# Mutating a minibinder against a DUF397 protein

The target is a DUF397 domain-containing protein from Actinomycetes, or possibly one domain of it.

Target sequence: MSGEQPAGGEIPWIAAGGGDSPDAQQVEMRRNGDVIEVRDSLDPGGPVLRFTPAEWDAWLDGVRKGEFDHLCD

Starting binder, the first template: SMSLEEILESYFASVVNGDMDVKDAIKEVKELKKEVMAELQEEIDKVEDKEAKEDAEMGARKAKLFILLPLFFLNLIKERKEAEEQ

In silico complex, binder last:
């Protein structure tokens, strides 16, 4: 094995989507077992950030808290 | 002094807490990205040793990704606020 990814066995990357900022659209993510992996779509051979689901949910919860606090006033 | 990660988390927290407008935070993080990437490229350009240069380039690629992630979350907040204004 020369480090090639197996055909049909790779977990697909999901584009972040949304937003009109090119920089924000470069973020791709996937769930790989018990971790969330994040990469730059323009640099697929580069570094991969790894988060636990709890760490990832903390970011999303921050996004939601601002919305809920505002609406519950 | 604050690390890059701490600075980026501070922008995100300020937006979530209502202390900073999300559009202003996105602008500030984009300017920070430009400055950080330019400085890292200058450091890479000074490196002559091939292995050390490859290490510095990998570090710069990781730094870029660290900045892109909070931009993604800030953009999510901006999109939600814009949808609410419709």
């Amino acid at each position: 094995m020369s480090g090639e990814q197996p055909a049909g066995g790779e977990i697909p990357w999901i584009a972040a989507g949304g937003g009109d900022s090119p920089d924000a659209q470069q973020v791709e993510m996937r769930r790989n077992g018990d971790v969330i992996e994040v990469r730059d779509s323009l640099d697929p051979g580069g570094p991969v950030l790894r988060f636990t689901p709890a760490e990832w949910d903390a970011w999303l919860d921050g996004v939601r808290k601002g919305e809920f606090d505002h609406l519950c006033d | 002094s604050m690390s890059l990660e701490e600075i980026l988390e501070s922008y995100f927290a300020s937006v979530v807490n209502g202390d900073m407008d999300v559009k202003d935070a996105i602008k500030e993080v984009k300017e920070l990205k430009k400055e950080v990437m330019a400085e890292l490229q200058e450091e890479i350009d000074k490196v002559e040793d091939k292995e050390a240069k490859e290490d510095a380039e990998m570090g710069a690629r990781k730094a870029k990704l660290f900045i892109l992630l909070p931009l993604f979350f800030l953009n999510l907040i901006k999109e939600r606020k814009e949808a609410e204004e419709q």

All structures and outcomes here are computed predictions about the interface, not measurements.

## N75P

Problem: Binder N75, in helix 3, rests against target A24. Is N75P likely to make the binder stickier?

Solution: No, likely far less sticky, and no reliable pose emerges. Proline lacks a backbone NH and probably distorts this stretch of helix.

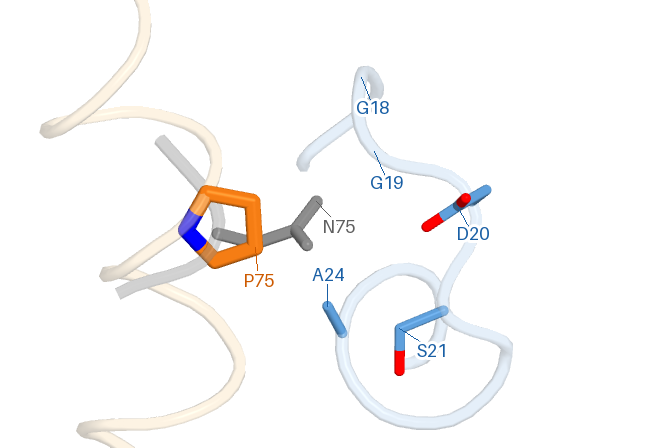
N75P laid onto the template's pose near target G18–S21 and A24, with the old side chain gray, the new one orange and the target blue. Each close-up shows one of several predicted models, with close polar atoms joined by dashes; the text goes by what most predictions agree on, which may be fewer bonds.

## K33R + E84T

Problem: Binder K33, in helix 2, forms a salt bridge with target D23, while E84, ending helix 3, has no steady partner. Is this mutant predicted to bind better than the template?

Solution: No, much more poorly, with an uncertain placement. Arginine keeps the positive charge, so the cause is unclear, and either mutation could be responsible.

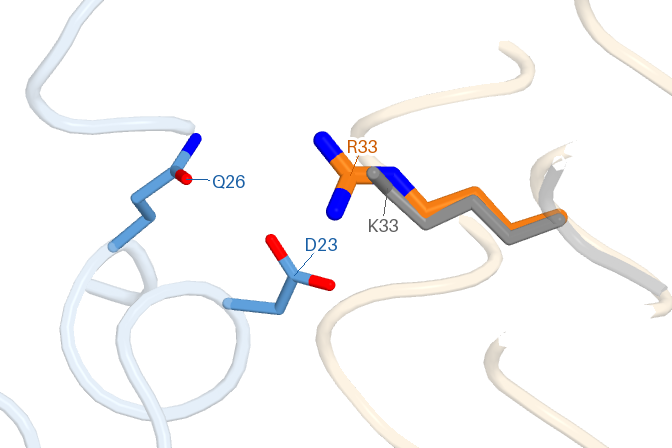
K33R laid onto the template's pose near target D23 and Q26.

## F12Y + R61S + K62F

Problem: Binder F12, in helix 1, lies against target W59, G62 and V63. In helix 3, R61 pairs with target D43 and touches P47, while K62 meets target P47 and L49. Which way do these mutations push predicted binding?

Solution: Downward, leaving no dependable pose. Serine cannot form the salt bridge, and tyrosine brings a hydroxyl to a greasy patch, but the effects cannot be separated.

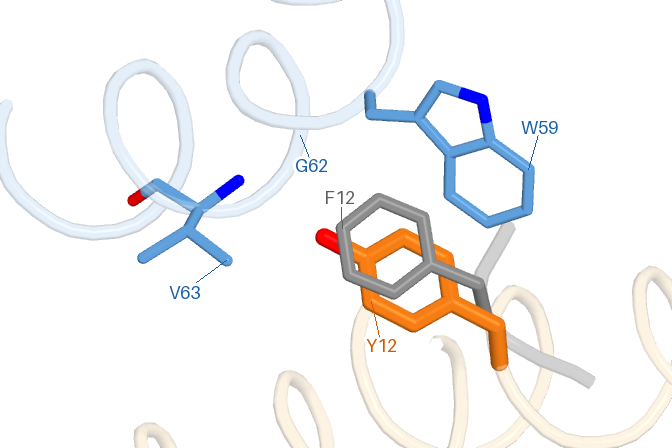
F12Y beside target W59, G62 and V63.

## L65Y + L69T + L71Y

Problem: In binder helix 3, L65 sits against target V38, R39, D40 and L49, L69 meets target F51 and W56, and L71 grazes target D23 and A24. Is this mutant likely to be stickier?

Solution: No, likely much less sticky, and its position is unresolved. Tyrosines may crowd the interface, or the smaller, polar threonine may cover the aromatic rings poorly.

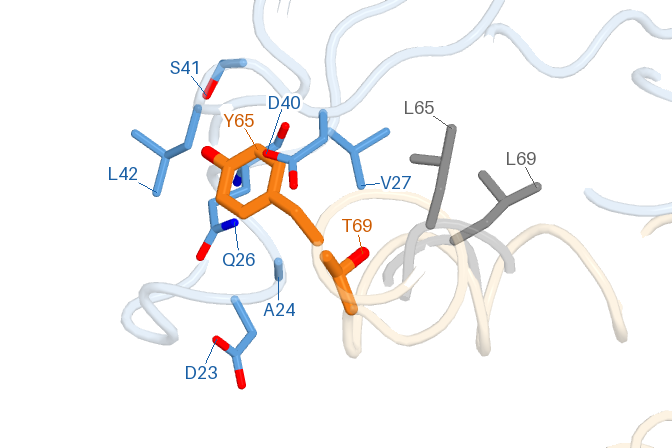
L65Y + L69T laid onto the template's pose near target D23, A24, Q26, V27 and D40–L42.

## E84H

Problem: Binder E84 makes no lasting contact with the target. Is the E84H version predicted to be a better binder?

Solution: Yes, it is, and it becomes the template. H84 hydrogen-bonds to target E67 and packs against E67 and F68. Removing a negative charge near target E67 while adding a ring plausibly secures the helix end. Elsewhere, binder L76 gains target V63, while binder F73 loses target L60.

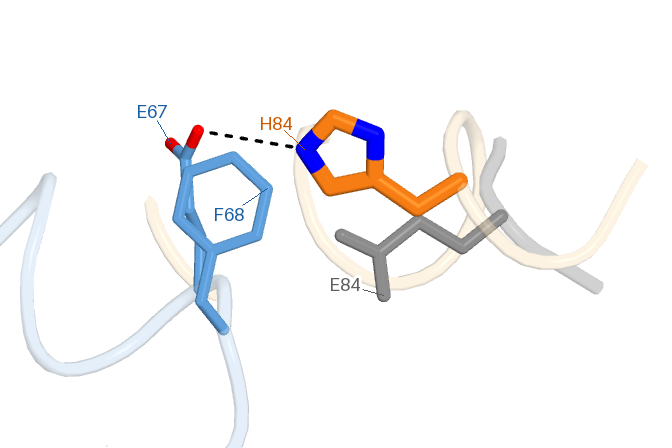
E84H beside target E67 and F68.

## K62E

Problem: Binder K62 now touches only target P47. In which direction does K62E push predicted binding?

Solution: Nowhere; it stays about level, and the template is kept. E62 still touches target P47, suggesting that this contact depends on the side chain's carbon stem more than its charge.

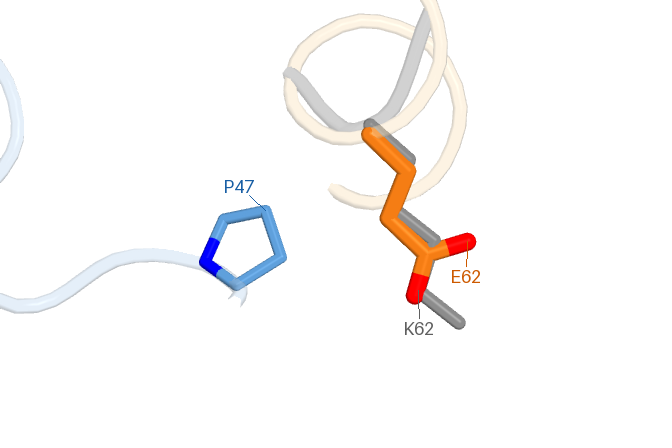
K62E beside target P47.

## L65S

Problem: Binder L65 nestles against target V38, R39, D40 and L49. Is L65S likely to make the binder stickier?

Solution: No, likely far less sticky, with no convincing pose. Small, polar serine probably leaves the hydrophobic surface of target V38 and L49 uncovered.

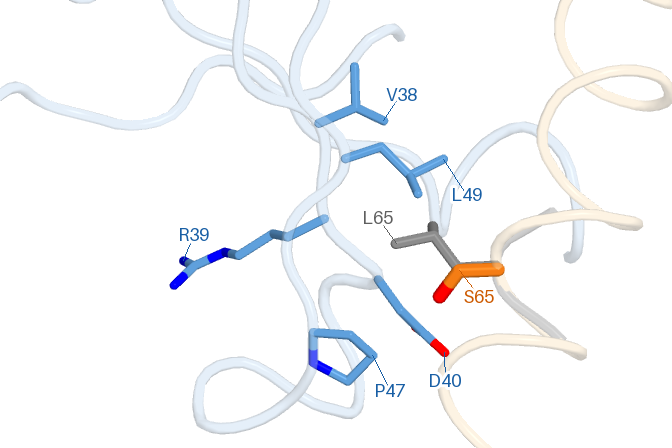
L65S laid onto the template's pose near target V38–D40, P47 and L49.

## N17K + L68R + F73V

Problem: Binder N17, in helix 1, has a backbone hydrogen bond with target H70. In helix 3, L68 touches target D23, Q26 and D40, and F73 covers target W56, W59 and V63. Is this mutant predicted to outdo the template?

Solution: No, it is a far poorer binder in the model, without a trustworthy pose. Arginine may fit badly despite the nearby acids, or valine may underfill the aromatic patch; no mutation can be singled out.

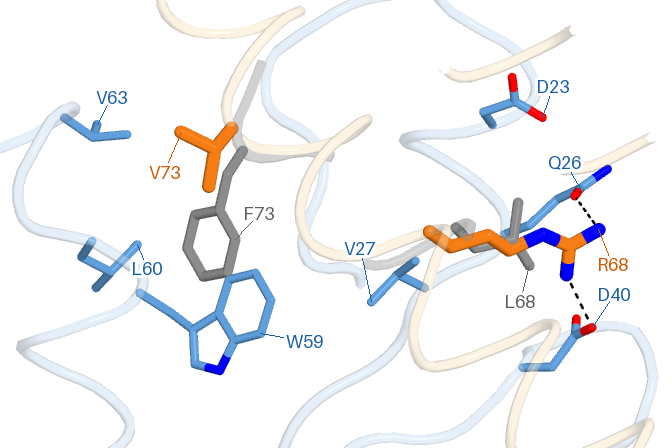
L68R + F73V near target D23, Q26, V27, D40, W59, L60 and V63.

## E42K

Problem: Binder E42, in helix 2, has no steady target partner. Which way does E42K move predicted binding?

Solution: It stays put, and so does the template. K42 finds no partner either, presumably lying too far away for its charge to matter.

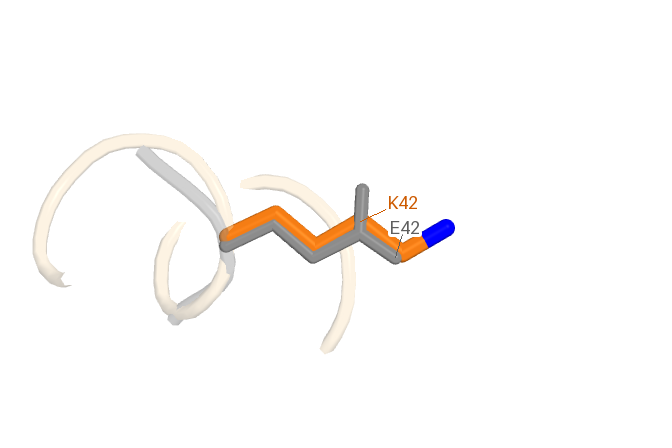
E42K, with no target residue close enough to draw.

## P70M + K81R

Problem: In binder helix 3, P70 touches target W59, while K81 touches target E67 and forms a salt bridge with D69. Is this mutant likely to be stickier?

Solution: Yes, likely stickier, and both mutations enter the template. M70 keeps target W59. R81 keeps target E67 and trades the salt bridge for hydrogen bonds to target H70 and the G66 backbone. Arginine's extra hydrogen-bond donors may help, as may removing a proline from the helix.

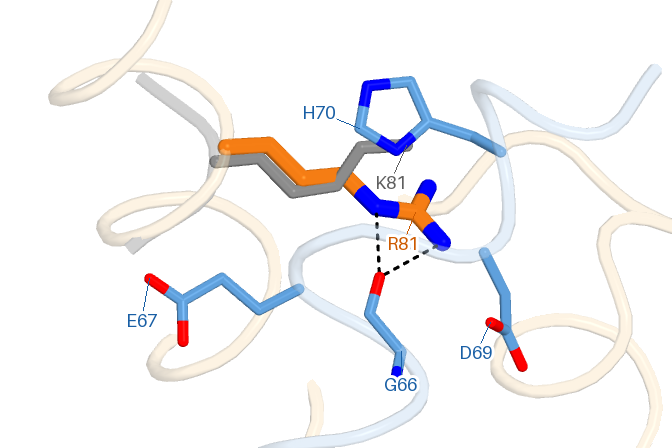
K81R among target G66, E67, D69 and H70.

## N75G

Problem: Binder N75 only brushes target S21 and A24. Is the N75G version predicted to bind better?

Solution: No, they are on par, and the template stands. G75 has no steady contact, and binder R81 loses its hydrogen bond to target H70. With the side chain apparently dispensable, proline's earlier cost probably came from the backbone.

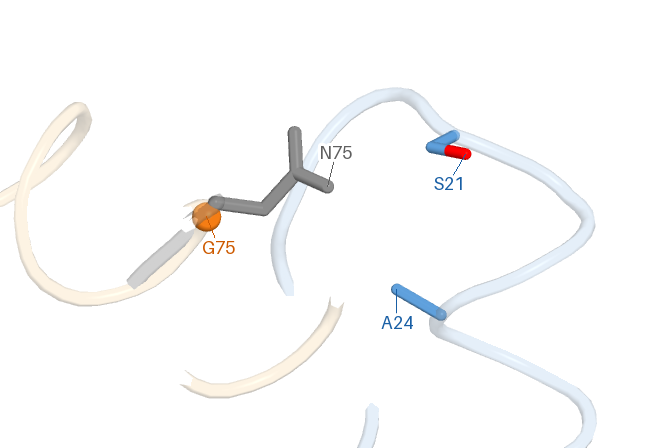
N75G beside target S21 and A24.

## G59A + K62E + F66K

Problem: In binder helix 3, G59 has no steady partner, K62 touches target P47 and L49, and F66 touches target L49. Where do these mutations push predicted binding?

Solution: Upward, giving a new template. The mutated positions keep their partners, and binder R80 shifts from target V63 to R64, so contacts explain little. Alanine may steady the helix, and E62 and K66, a turn apart, could pair. K62E alone was neutral earlier, pointing to the other mutations or the combination.

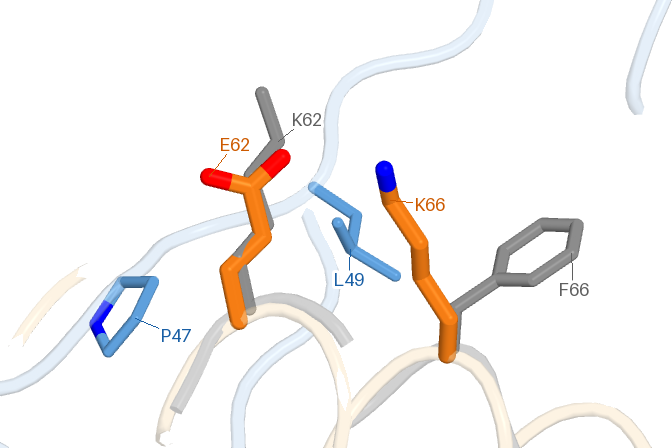
K62E + F66K beside target P47 and L49.

## F73Y + N75S + L76Y

Problem: Binder F73 covers target W56, W59 and V63, N75 skims target S21 and A24, and L76 meets target V63. Is this mutant likely to be stickier?

Solution: No, likely much less sticky. Both tyrosines keep the old partners and S75 has none, but binder L69 loses target W56 and binder R80 loses target R64. Extra bulk and hydroxyls may disturb the hydrophobic patch, though neither tyrosine is tried alone.

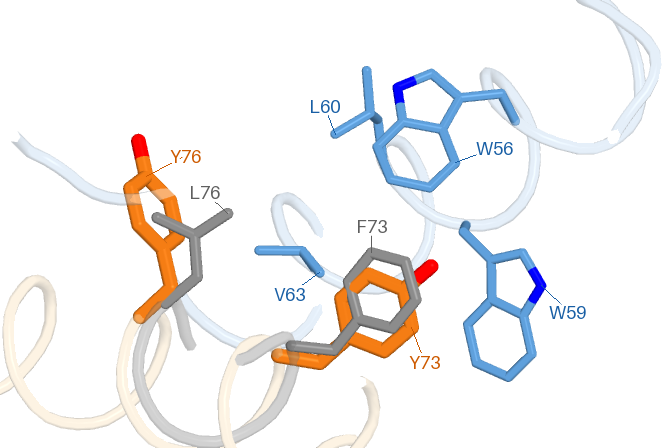
F73Y + L76Y against target W56, W59, L60 and V63.

## L65V + E79I

Problem: Binder L65 contacts target V38, R39, D40 and L49, while E79, also in helix 3, grazes the target's G18–D20 loop. Is this mutant predicted to be a better binder?

Solution: No, it is about equal, and neither mutation is kept. V65 loses only target D40, and I79 settles against target G18 and G19. Valine seems to preserve the hydrophobic contact that serine could not, although I79 might offset a small loss.

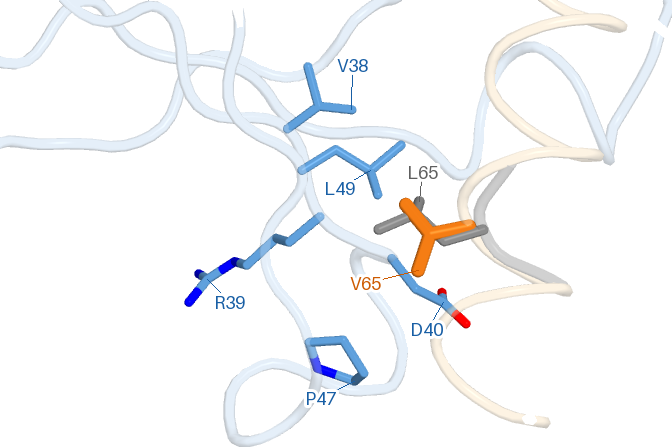
L65V beside target V38–D40, P47 and L49.

## F73L

Problem: Binder F73 lies across target W56, W59 and V63. In which direction does F73L push predicted binding?

Solution: Neither way to speak of, so the template remains. L73 retains only target W59, suggesting that a sizeable hydrophobic side chain suffices without a ring.

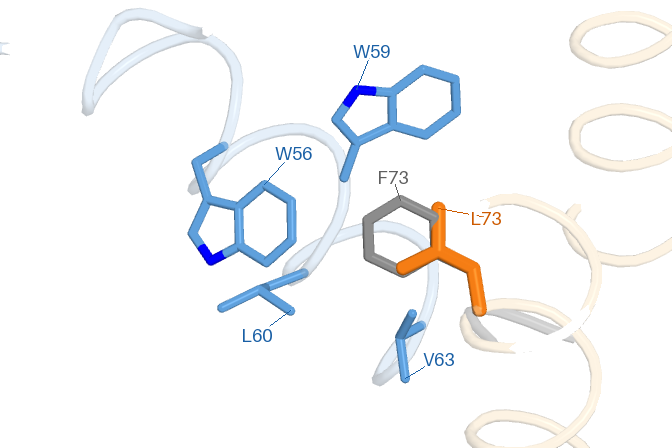
F73L near target W56, W59, L60 and V63.

## R61I

Problem: Binder R61 forms a salt bridge with target D43 and leans on P47. Is R61I likely to make the binder stickier?

Solution: No, likely far less sticky, with no credible pose. Isoleucine cannot pair with target D43. The earlier mutant containing R61S also fell, consistent with this salt bridge being an anchor.

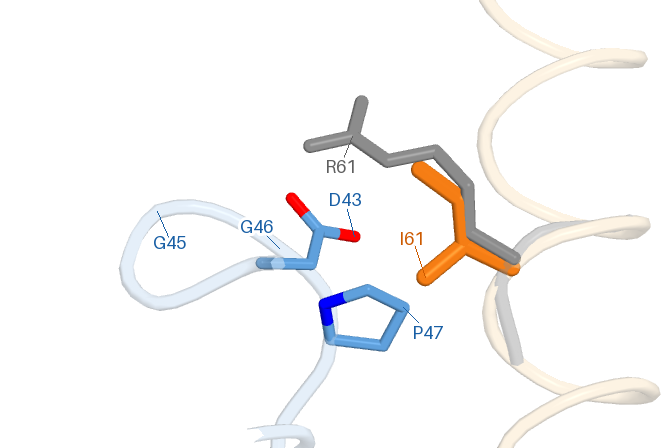
R61I laid onto the template's pose near target D43 and G45–P47.

## The best design

The best design carries G59A + K62E + F66K + P70M + K81R + E84H. It is predicted to bind far better than the start, with a confidently modelled interface.

Final sequence: SMSLEEILESYFASVVNGDMDVKDAIKEVKELKKEVMAELQEEIDKVEDKEAKEDAEMAAREAKLKILLMLFFLNLIKERREAHEQ

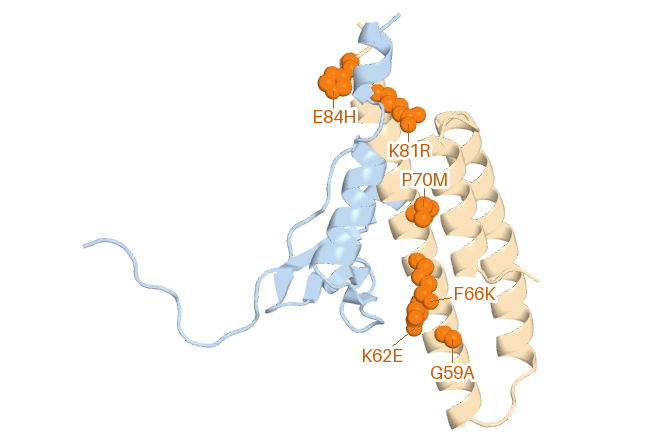
The final complex, with the target pale blue, the binder pale orange and the changed side chains as orange spheres.

## What this target wants

The predictions favor a hydrophobic face, mostly on binder helix 3. Binder position 65 suits leucine, and apparently valine, against target V38 and L49. Binder L69 covers target F51 and W56, and F72 meets target A16 and M29, though neither is mutated alone. Binder F12, M70, F73, L76 and I77 surround target W59 and V63, with leucine also accepted at 73.

At the edges, the predictions favor binder R61 opposite target D43 and H84 beside target E67 and F68. The best design also pairs binder K33 with target D23 and R80 with target E67. Binder positions 42 and 62 tolerate either charge.

They argue against serine at binder position 65, proline at 75 and losing the arginine at 61. Tyrosines on the hydrophobic face also look risky, though that evidence comes only from combined mutations.